# Side-chain changes in a minibinder against an Erysipelotrichales dUTPase

The starting design was a 68-residue, three-helix minibinder that lay against a dUTPase from Erysipelotrichales, mainly through its second helix.

Target sequence: MNEINKIYQQHVTHELKLVSNPDHAILNKDKVEAKVLAFLCELGKFGEEAHIFSFWDNSSTNSKDLIDYYIDGLHMLMSIGFELHVDNLKNYQEINDQISIANQLIKVYQNALKINETYTFEAFQNCVDDYFTLGFKAGIDFDTILENYIKE

Starting design: MTKEERKKLVKAMRKTLKEQEKFIKENGLDVDHPDYQAALAEKREFQKLLVKLVEESGDESLFDEFLN

In silico complex, binder last:
Amino acid sequence: MNEINKIYQQHVTHELKLVSNPDHAILNKDKVEAKVLAFLCELGKFGEEAHIFSFWDNSSTNSKDLIDYYIDGLHMLMSIGFELHVDNLKNYQEINDQISIANQLIKVYQNALKINETYTFEAFQNCVDDYFTLGFKAGIDFDTILENYIKE
Amino acid sequence: MTKEERKKLVKAMRKTLKEQEKFIKENGLDVDHPDYQAALAEKREFQKLLVKLVEESGDESLFDEFLN
Repeated sequence: MNEINKIYQQHVTHELKLVSNPDHAILNKDKVEAKVLAFLCELGKFGEEAHIFSFWDNSSTNSKDLIDYYIDGLHMLMSIGFELHVDNLKNYQEINDQISIANQLIKVYQNALKINETYTFEAFQNCVDDYFTLGFKAGIDFDTILENYIKE
Repeated sequence: MTKEERKKLVKAMRKTLKEQEKFIKENGLDVDHPDYQAALAEKREFQKLLVKLVEESGDESLFDEFLN
């Protein structure tokens, strides 16, 4: 988790170099909305590739595409953290529960929508934690995240 | 600018931000409050300066000083 927070700090540093002229609002709610919508889009691609809801598709999961969609979603989530002025990601709090991967995906959707409602660190961190749990249920661990996030 | 001068500047920035956070928390300000927005604006400017200081000096320990 500390290495993931270092990646978040690198993401923030990169975004700060690109901000030459901030919008009229310092916490830009329109950007938060756009990024939340983009994150929801990546969640849909991930869920479809993982066969969480695509019961009509008999094809095998493509492991590269699955990881790529997950990493794209994580990039967007960290970009939301930037818009919310989040300093640090907290340590992941593992939730040992018996819910299905489909219910886990629903929890991530709900938390993402909550970010656009409240603009709070709490809603953001809940979304991050549920997103990591989703990844773990799909077989994507922190080592896989670290290997694939930095390559860009 | 010297290594010690950079660290003093970053410490001053962190102190200012912590005082703002305390004020926001103690007064229950929501994100739309003008004083909250002003604090976020100053934090963003401090973060931009921090990135520039690290790039010019190569001293990445300044990030830890700012965050901790």

Along that helix, Leu40, Lys43 and Arg44 gathered around the target's His85, while Gln47 and Val51 met the target helix bearing Leu16. The binder's Asp32 and Glu55 formed salt bridges with the target's Lys29 and Lys17, respectively.

All structures and binding effects were predictions from modelled interfaces, not measurements. Each mutant was built from and compared with the template, the best design up to that point.

## L40D, R44N and L67I

In helix 2, Leu40 lay against the target's Ile26, Leu27 and His85, and Arg44 hydrogen-bonded to its His85 and Phe82 backbone. Leu67, in the tail, touched the target's Gln9 and Asp87. This mutant came out far behind in the prediction. It had no reliable placement, possibly because aspartate put charge on a hydrophobic patch and asparagine lacked arginine's reach.

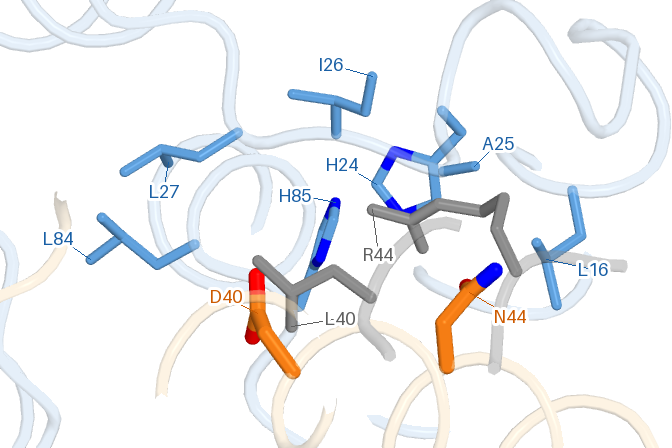
R44N and L40D near the target's Ile26, Leu27 and His85, with old side chains gray, new ones orange and target residues blue. Each close-up shows one of several predicted models, with close polar atoms joined by dashes; the discussion ignores those that don't recur across predictions.

## L40Y, R44K and F63V

The same two residues beside the target's His85 were replaced, along with Phe63 in helix 3, which grazed the target's Thr13. Predicted affinity was much lower. The binding mode was uncertain; lysine kept the charge but may have missed arginine's hydrogen bonds, and tyrosine may have been too bulky.

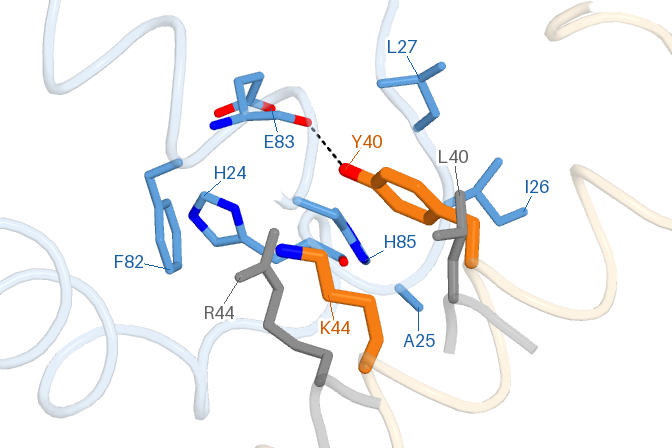
R44K and L40Y near the target's Ile26, Phe82 and His85.

## A41L, V51E and F63N

Ala41 touched the target's Ile26, Val51 nestled among its Thr13, Leu16 and Lys17, and Phe63 skimmed its Thr13. The mutant fell well behind in the prediction. No dependable complex emerged. Crowding at position 41 or a partly buried charge at 51 could have been responsible.

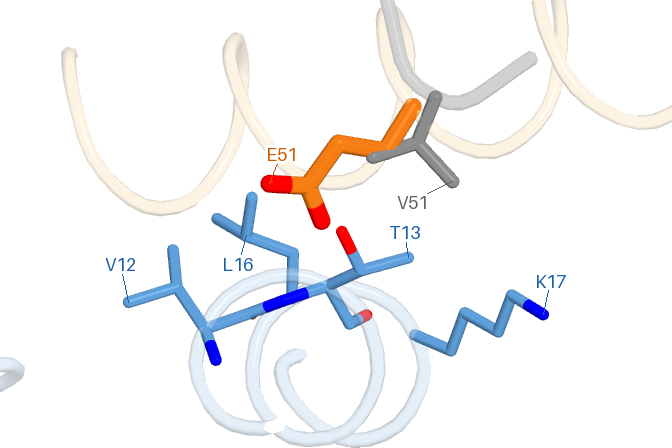
V51E laid onto the template's pose, beside the target's Thr13, Leu16 and Lys17.

## L40F, Q47E and L67I

These changes replaced Leu40 by the target's Ile26 and Leu27, Gln47 against its Leu16, and Leu67 by its Gln9 and Asp87. Computed affinity dropped sharply. The binder's position was unresolved and no single cause could be assigned, though glutamate probably suited a leucine neighbor poorly.

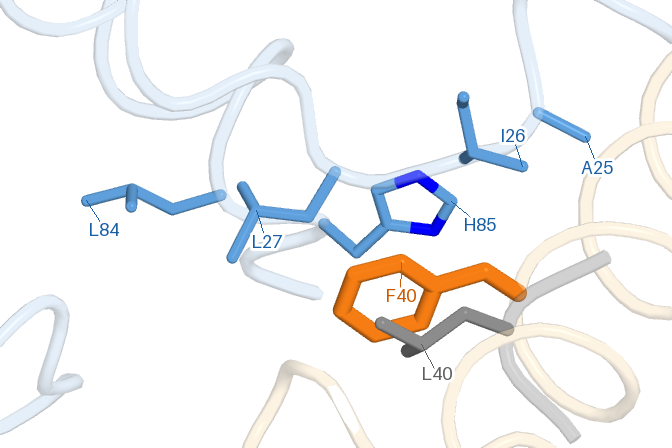
L40F near the target's Ile26, Leu27 and His85.

## F63W

Phe63, only lightly in contact with the target's Thr13, became tryptophan. Predicted affinity was essentially unchanged, and the template was kept. The larger ring settled against Thr13, but the binder's Val51 lost that residue and Lys43 lost its hydrogen bond to the target's His85 backbone. Gains and losses may have cancelled.

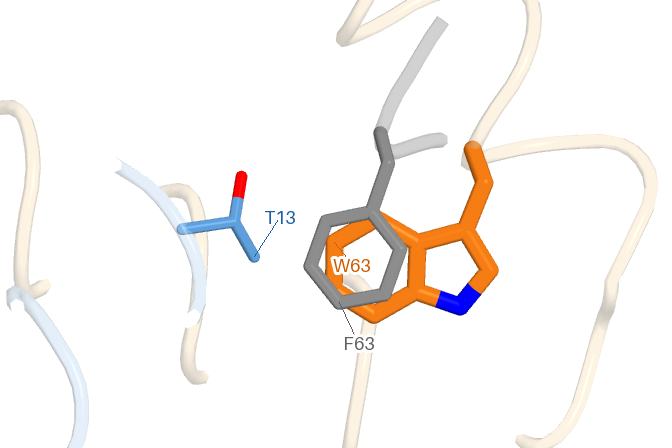
F63W beside the target's Thr13, with the old binder laid onto the new pose.

## F63Y

The same peripheral phenylalanine gained a hydroxyl group. This mutant drew about level in the prediction and was not adopted. Tyrosine likewise only brushed the target's Thr13, suggesting that the hydroxyl had little to engage in this pose.

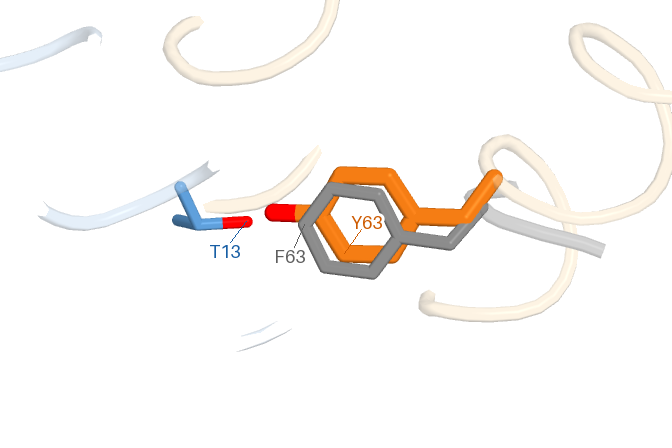
F63Y beside the target's Thr13.

## K43A, R44S and V51F

Lys43 formed a salt bridge with the target's Asp87 and a hydrogen bond to its His85 backbone. Arg44 held the target's Phe82 and His85, and Val51 sat by its Leu16. The prediction put this mutant far behind. It could not be placed with certainty, plausibly because two long polar side chains were cut short while a large ring entered a valine-sized space.

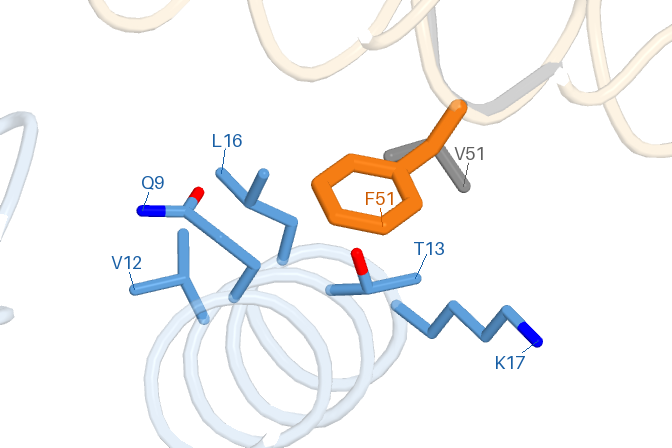
V51F laid onto the template's pose, near the target's Thr13, Leu16 and Lys17.

## K43E

This change reversed the charge of the lysine paired with the target's Asp87. On its own, it greatly lowered predicted affinity. No trustworthy pose resulted, and repulsion between the glutamate and Asp87 was the likely reason.

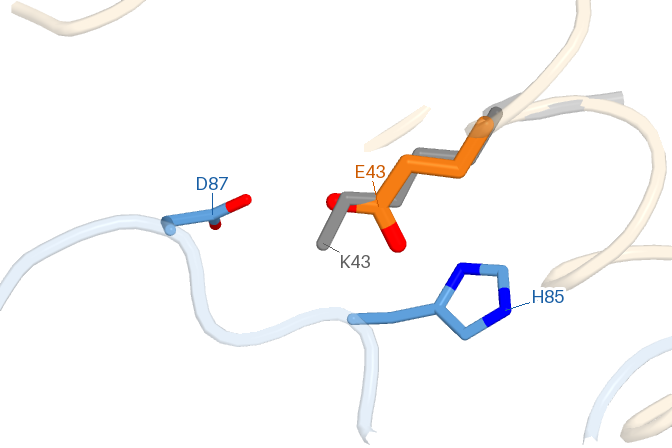
K43E laid onto the template's pose, beside the target's His85 and Asp87.

## Q47Y

Gln47 rested on the target's Leu16 before being replaced by tyrosine. The mutant came out behind in the prediction. Its docking was uncertain; a rigid ring may have fitted poorly where the slimmer glutamine had lain.

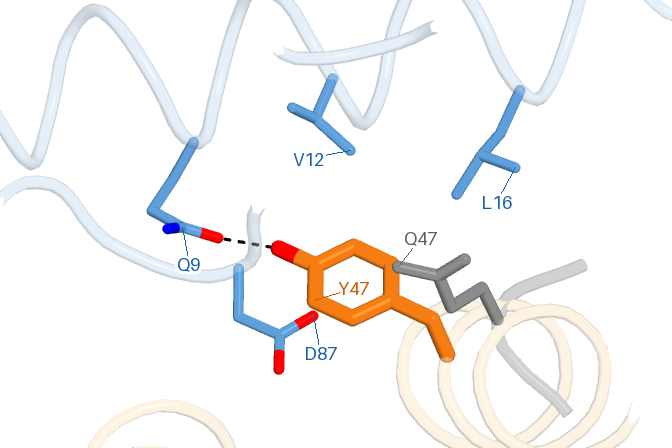
Q47Y near the target's Val12, Leu16 and Asp87.

## A41G

This change removed the helix 2 methyl group that touched the target's Ile26. Predicted affinity was higher, and the mutant became the template. Glycine scarcely reached Ile26, and the binder moved. Its Arg14 and Glu60 gained salt bridges with the target's Asp87 and Lys17, respectively, and Val31 exchanged the target's Leu27 for Tyr119. The binder's Arg44 let go of Phe82. Glycine usually destabilizes a helix, so the benefit probably came from the repositioning it allowed.

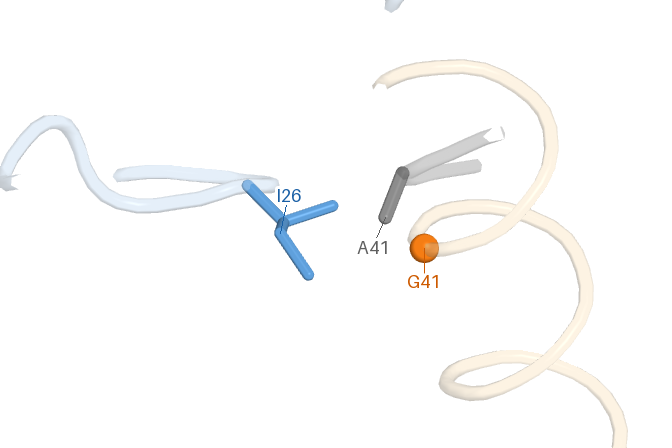
A41G beside the target's Ile26.

## N68H

In the new template, the terminal Asn68 hydrogen-bonded to the target's Gln9. With histidine there, predicted affinity was much lower. His68 found no lasting partner, and the binder shifted, restoring Arg44's hold on the target's Phe82 but breaking the Arg14 and Glu60 salt bridges. The asparagine may have helped to secure the template's pose.

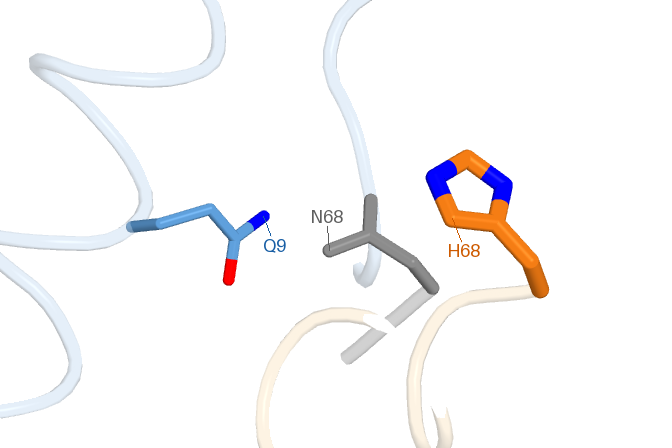
N68H near the target's Gln9.

## L67H

Leu67 lay against the target's Gln9, Val12 and Asp87, with its backbone hydrogen-bonded to the target's Asn88. The histidine mutant trailed by a wide margin in the prediction. His67 hydrogen-bonded to Gln9 and touched Asn88, but left Val12 and Asp87, and the binder moved and lost the same salt bridges. A polar ring apparently could not replace leucine's hydrophobic fit.

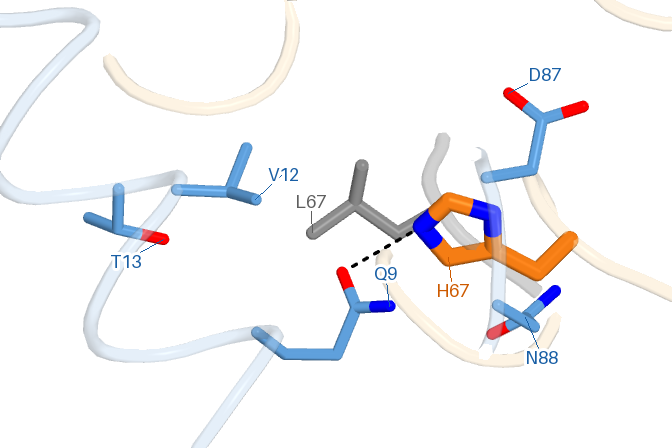
L67H among the target's Gln9, Val12, Asp87 and Asn88.

## F63Y on the Gly41 template

Phe63 now lay across the target's Thr13, Leu16 and Lys17. Here, tyrosine lowered predicted affinity steeply. It kept Thr13 and Lys17 but lost Leu16, and the binder's Arg14 parted from the target's Asp87. A hydroxyl tolerated at the interface's edge was perhaps harder to accommodate in this closer fit.

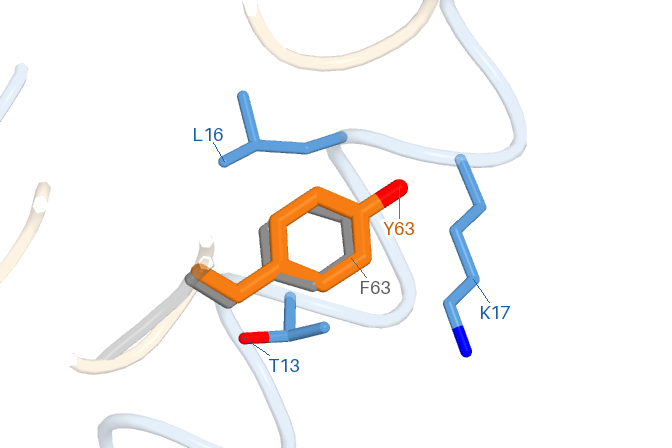
F63Y beside the target's Thr13, Leu16 and Lys17.

## N68M

Methionine replaced the asparagine bonded to the target's Gln9. This mutant finished far behind in the prediction. Met68 made no persistent contact, the binder shifted, and the Arg14 and Glu60 salt bridges disappeared. As with histidine, losing the terminal hydrogen bond was a plausible cause.

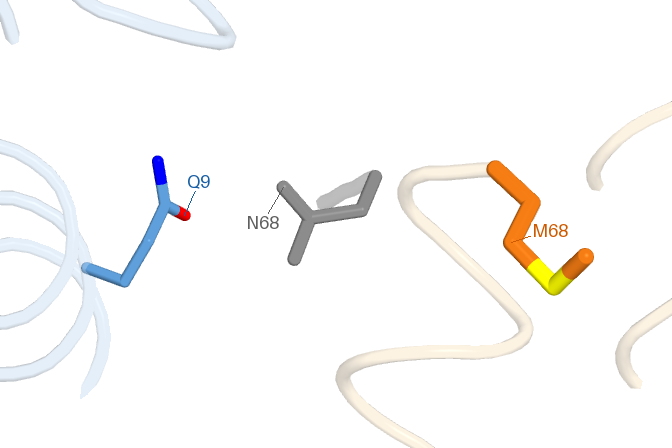
N68M near the target's Gln9.

## F23Y, K43H and F63Y

Phe23 in helix 1 had no regular contact with the target. Lys43 engaged the target's His85 and Asp87, and Phe63 covered its Thr13, Leu16 and Lys17. The mutant came out far ahead in the prediction and became the template.

The binder settled into a new position. His43 lay against the target's His85 and Phe121, without lysine's salt bridge. Tyr63 moved to the target's Lys6 and Gln9 and made a backbone hydrogen bond to its Asn5, while Tyr23 remained out of contact. The binder's Leu17 reached the target's Asp87 and Glu21 reached its Phe121, although Glu60 left Lys17. Since F63Y alone had been unfavorable on the same template, the gain presumably depended on one or both of the other changes, whose roles could not be separated.

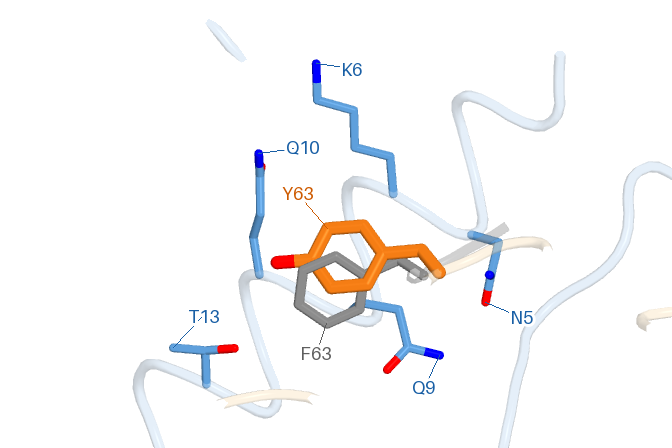
F63Y near the target's Asn5, Lys6 and Gln9, with the old binder laid onto the new pose.

## Y36F, R44I and D64Y

Tyr36 in helix 2 touched the target's Thr120 and Phe121 and hydrogen-bonded to the latter's backbone. Arg44 bonded to the target's His85 and its His24 and Phe82 backbones, and Asp64 in helix 3 touched its Asn2 and bonded to Asn5. Predicted affinity was far lower. No credible pose was found, perhaps because all three changes removed hydrogen-bonding groups.

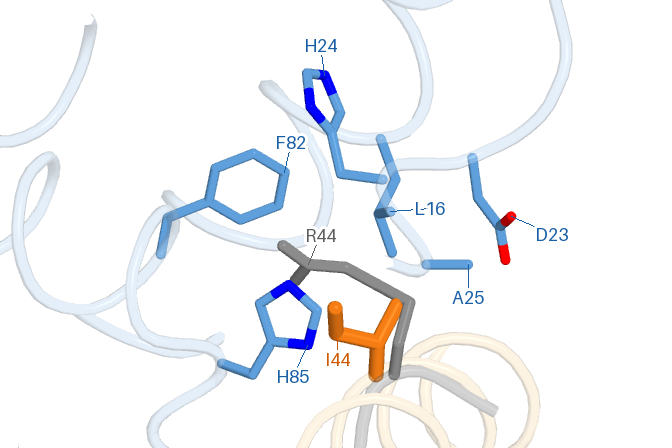
R44I laid onto the template's pose, near the target's His24, Phe82 and His85.

## R44T

Here only Arg44, which linked the target's His24, Phe82 and His85, was replaced. The prediction left this mutant a long way behind. Threonine kept a hydrogen bond to His85 but lost the other two residues, and the binder shifted, costing Leu40 its backbone bond to His85. Arginine's length and multiple hydrogen-bond donors appeared to be what this site needed.

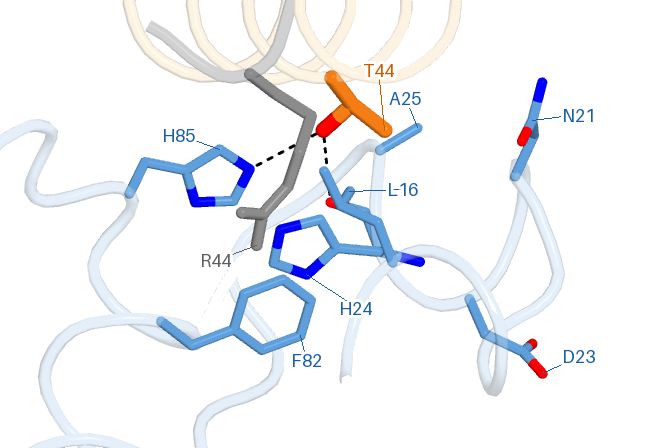
R44T near the target's His24, Phe82 and His85.

## H43E, R44I and K48R

His43 lay against the target's His85 and Phe121, Arg44 held its hydrogen-bond network, and Lys48 only just reached the target's Leu16. Modelled affinity fell heavily. The binding geometry was undetermined, but earlier single changes suggested two likely causes: an acid at position 43 and the loss of Arg44.

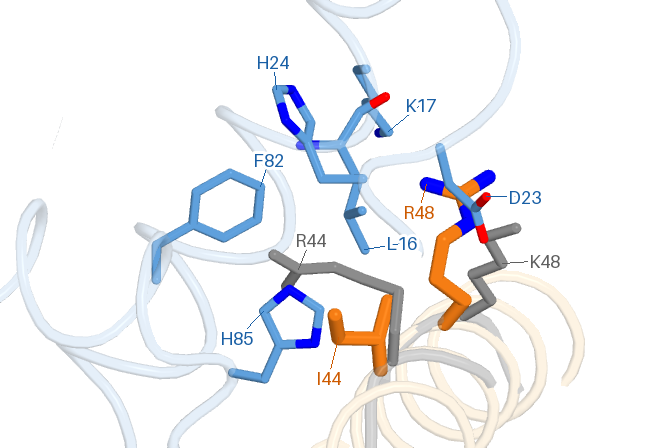
R44I and K48R laid onto the template's pose, near the target's Leu16, Phe82 and His85.

## The final design

The best design carried F23Y, A41G, K43H and F63Y. It came out far ahead of the start in the prediction, with a confidently modelled interface.

Final sequence: MTKEERKKLVKAMRKTLKEQEKYIKENGLDVDHPDYQAALGEHREFQKLLVKLVEESGDESLYDEFLN

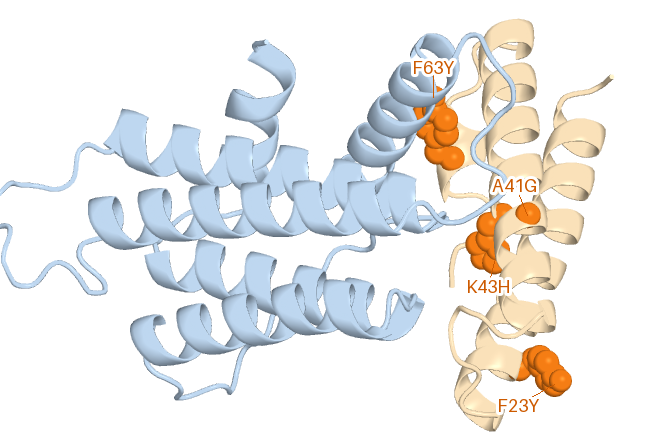
The final complex, with the target pale blue, the binder pale orange and side chains that differ from the start as orange spheres.

## What the predictions favor

The predictions favored a second helix centered on the target's His85. Arginine at binder position 44 was best supported: every mutant that replaced it fell far behind, including one with no other change. Around it, the preferred side chains were leucine at 40 and histidine at 43 against the target's His85 and Phe121, tyrosine at 36 to bond to the Phe121 backbone, and glycine at 41 to leave room. Glutamine at 47 and valine at 51 suited the target's Val12 and Thr13. The evidence for positions 36, 40 and 51, and for histidine at 43, came only from combined changes.

At the edges, the final model paired the binder's Arg14, Asp32, Glu55 and Glu60 with the target's Asp87, Lys29, Lys17 and Lys6, respectively. The tail favored hydrophobic Leu67 and hydrogen-bonding Asn68 in the pose where each was changed alone. Tyrosine at 63 was favored only alongside F23Y and K43H.

The changes to avoid, according to the predictions, were an acid at 43 near the target's Asp87, a shorter side chain at 44, tyrosine at 47, histidine at 67, and histidine or methionine at 68. Bulky or acidic residues at 40 and 51 also looked unpromising.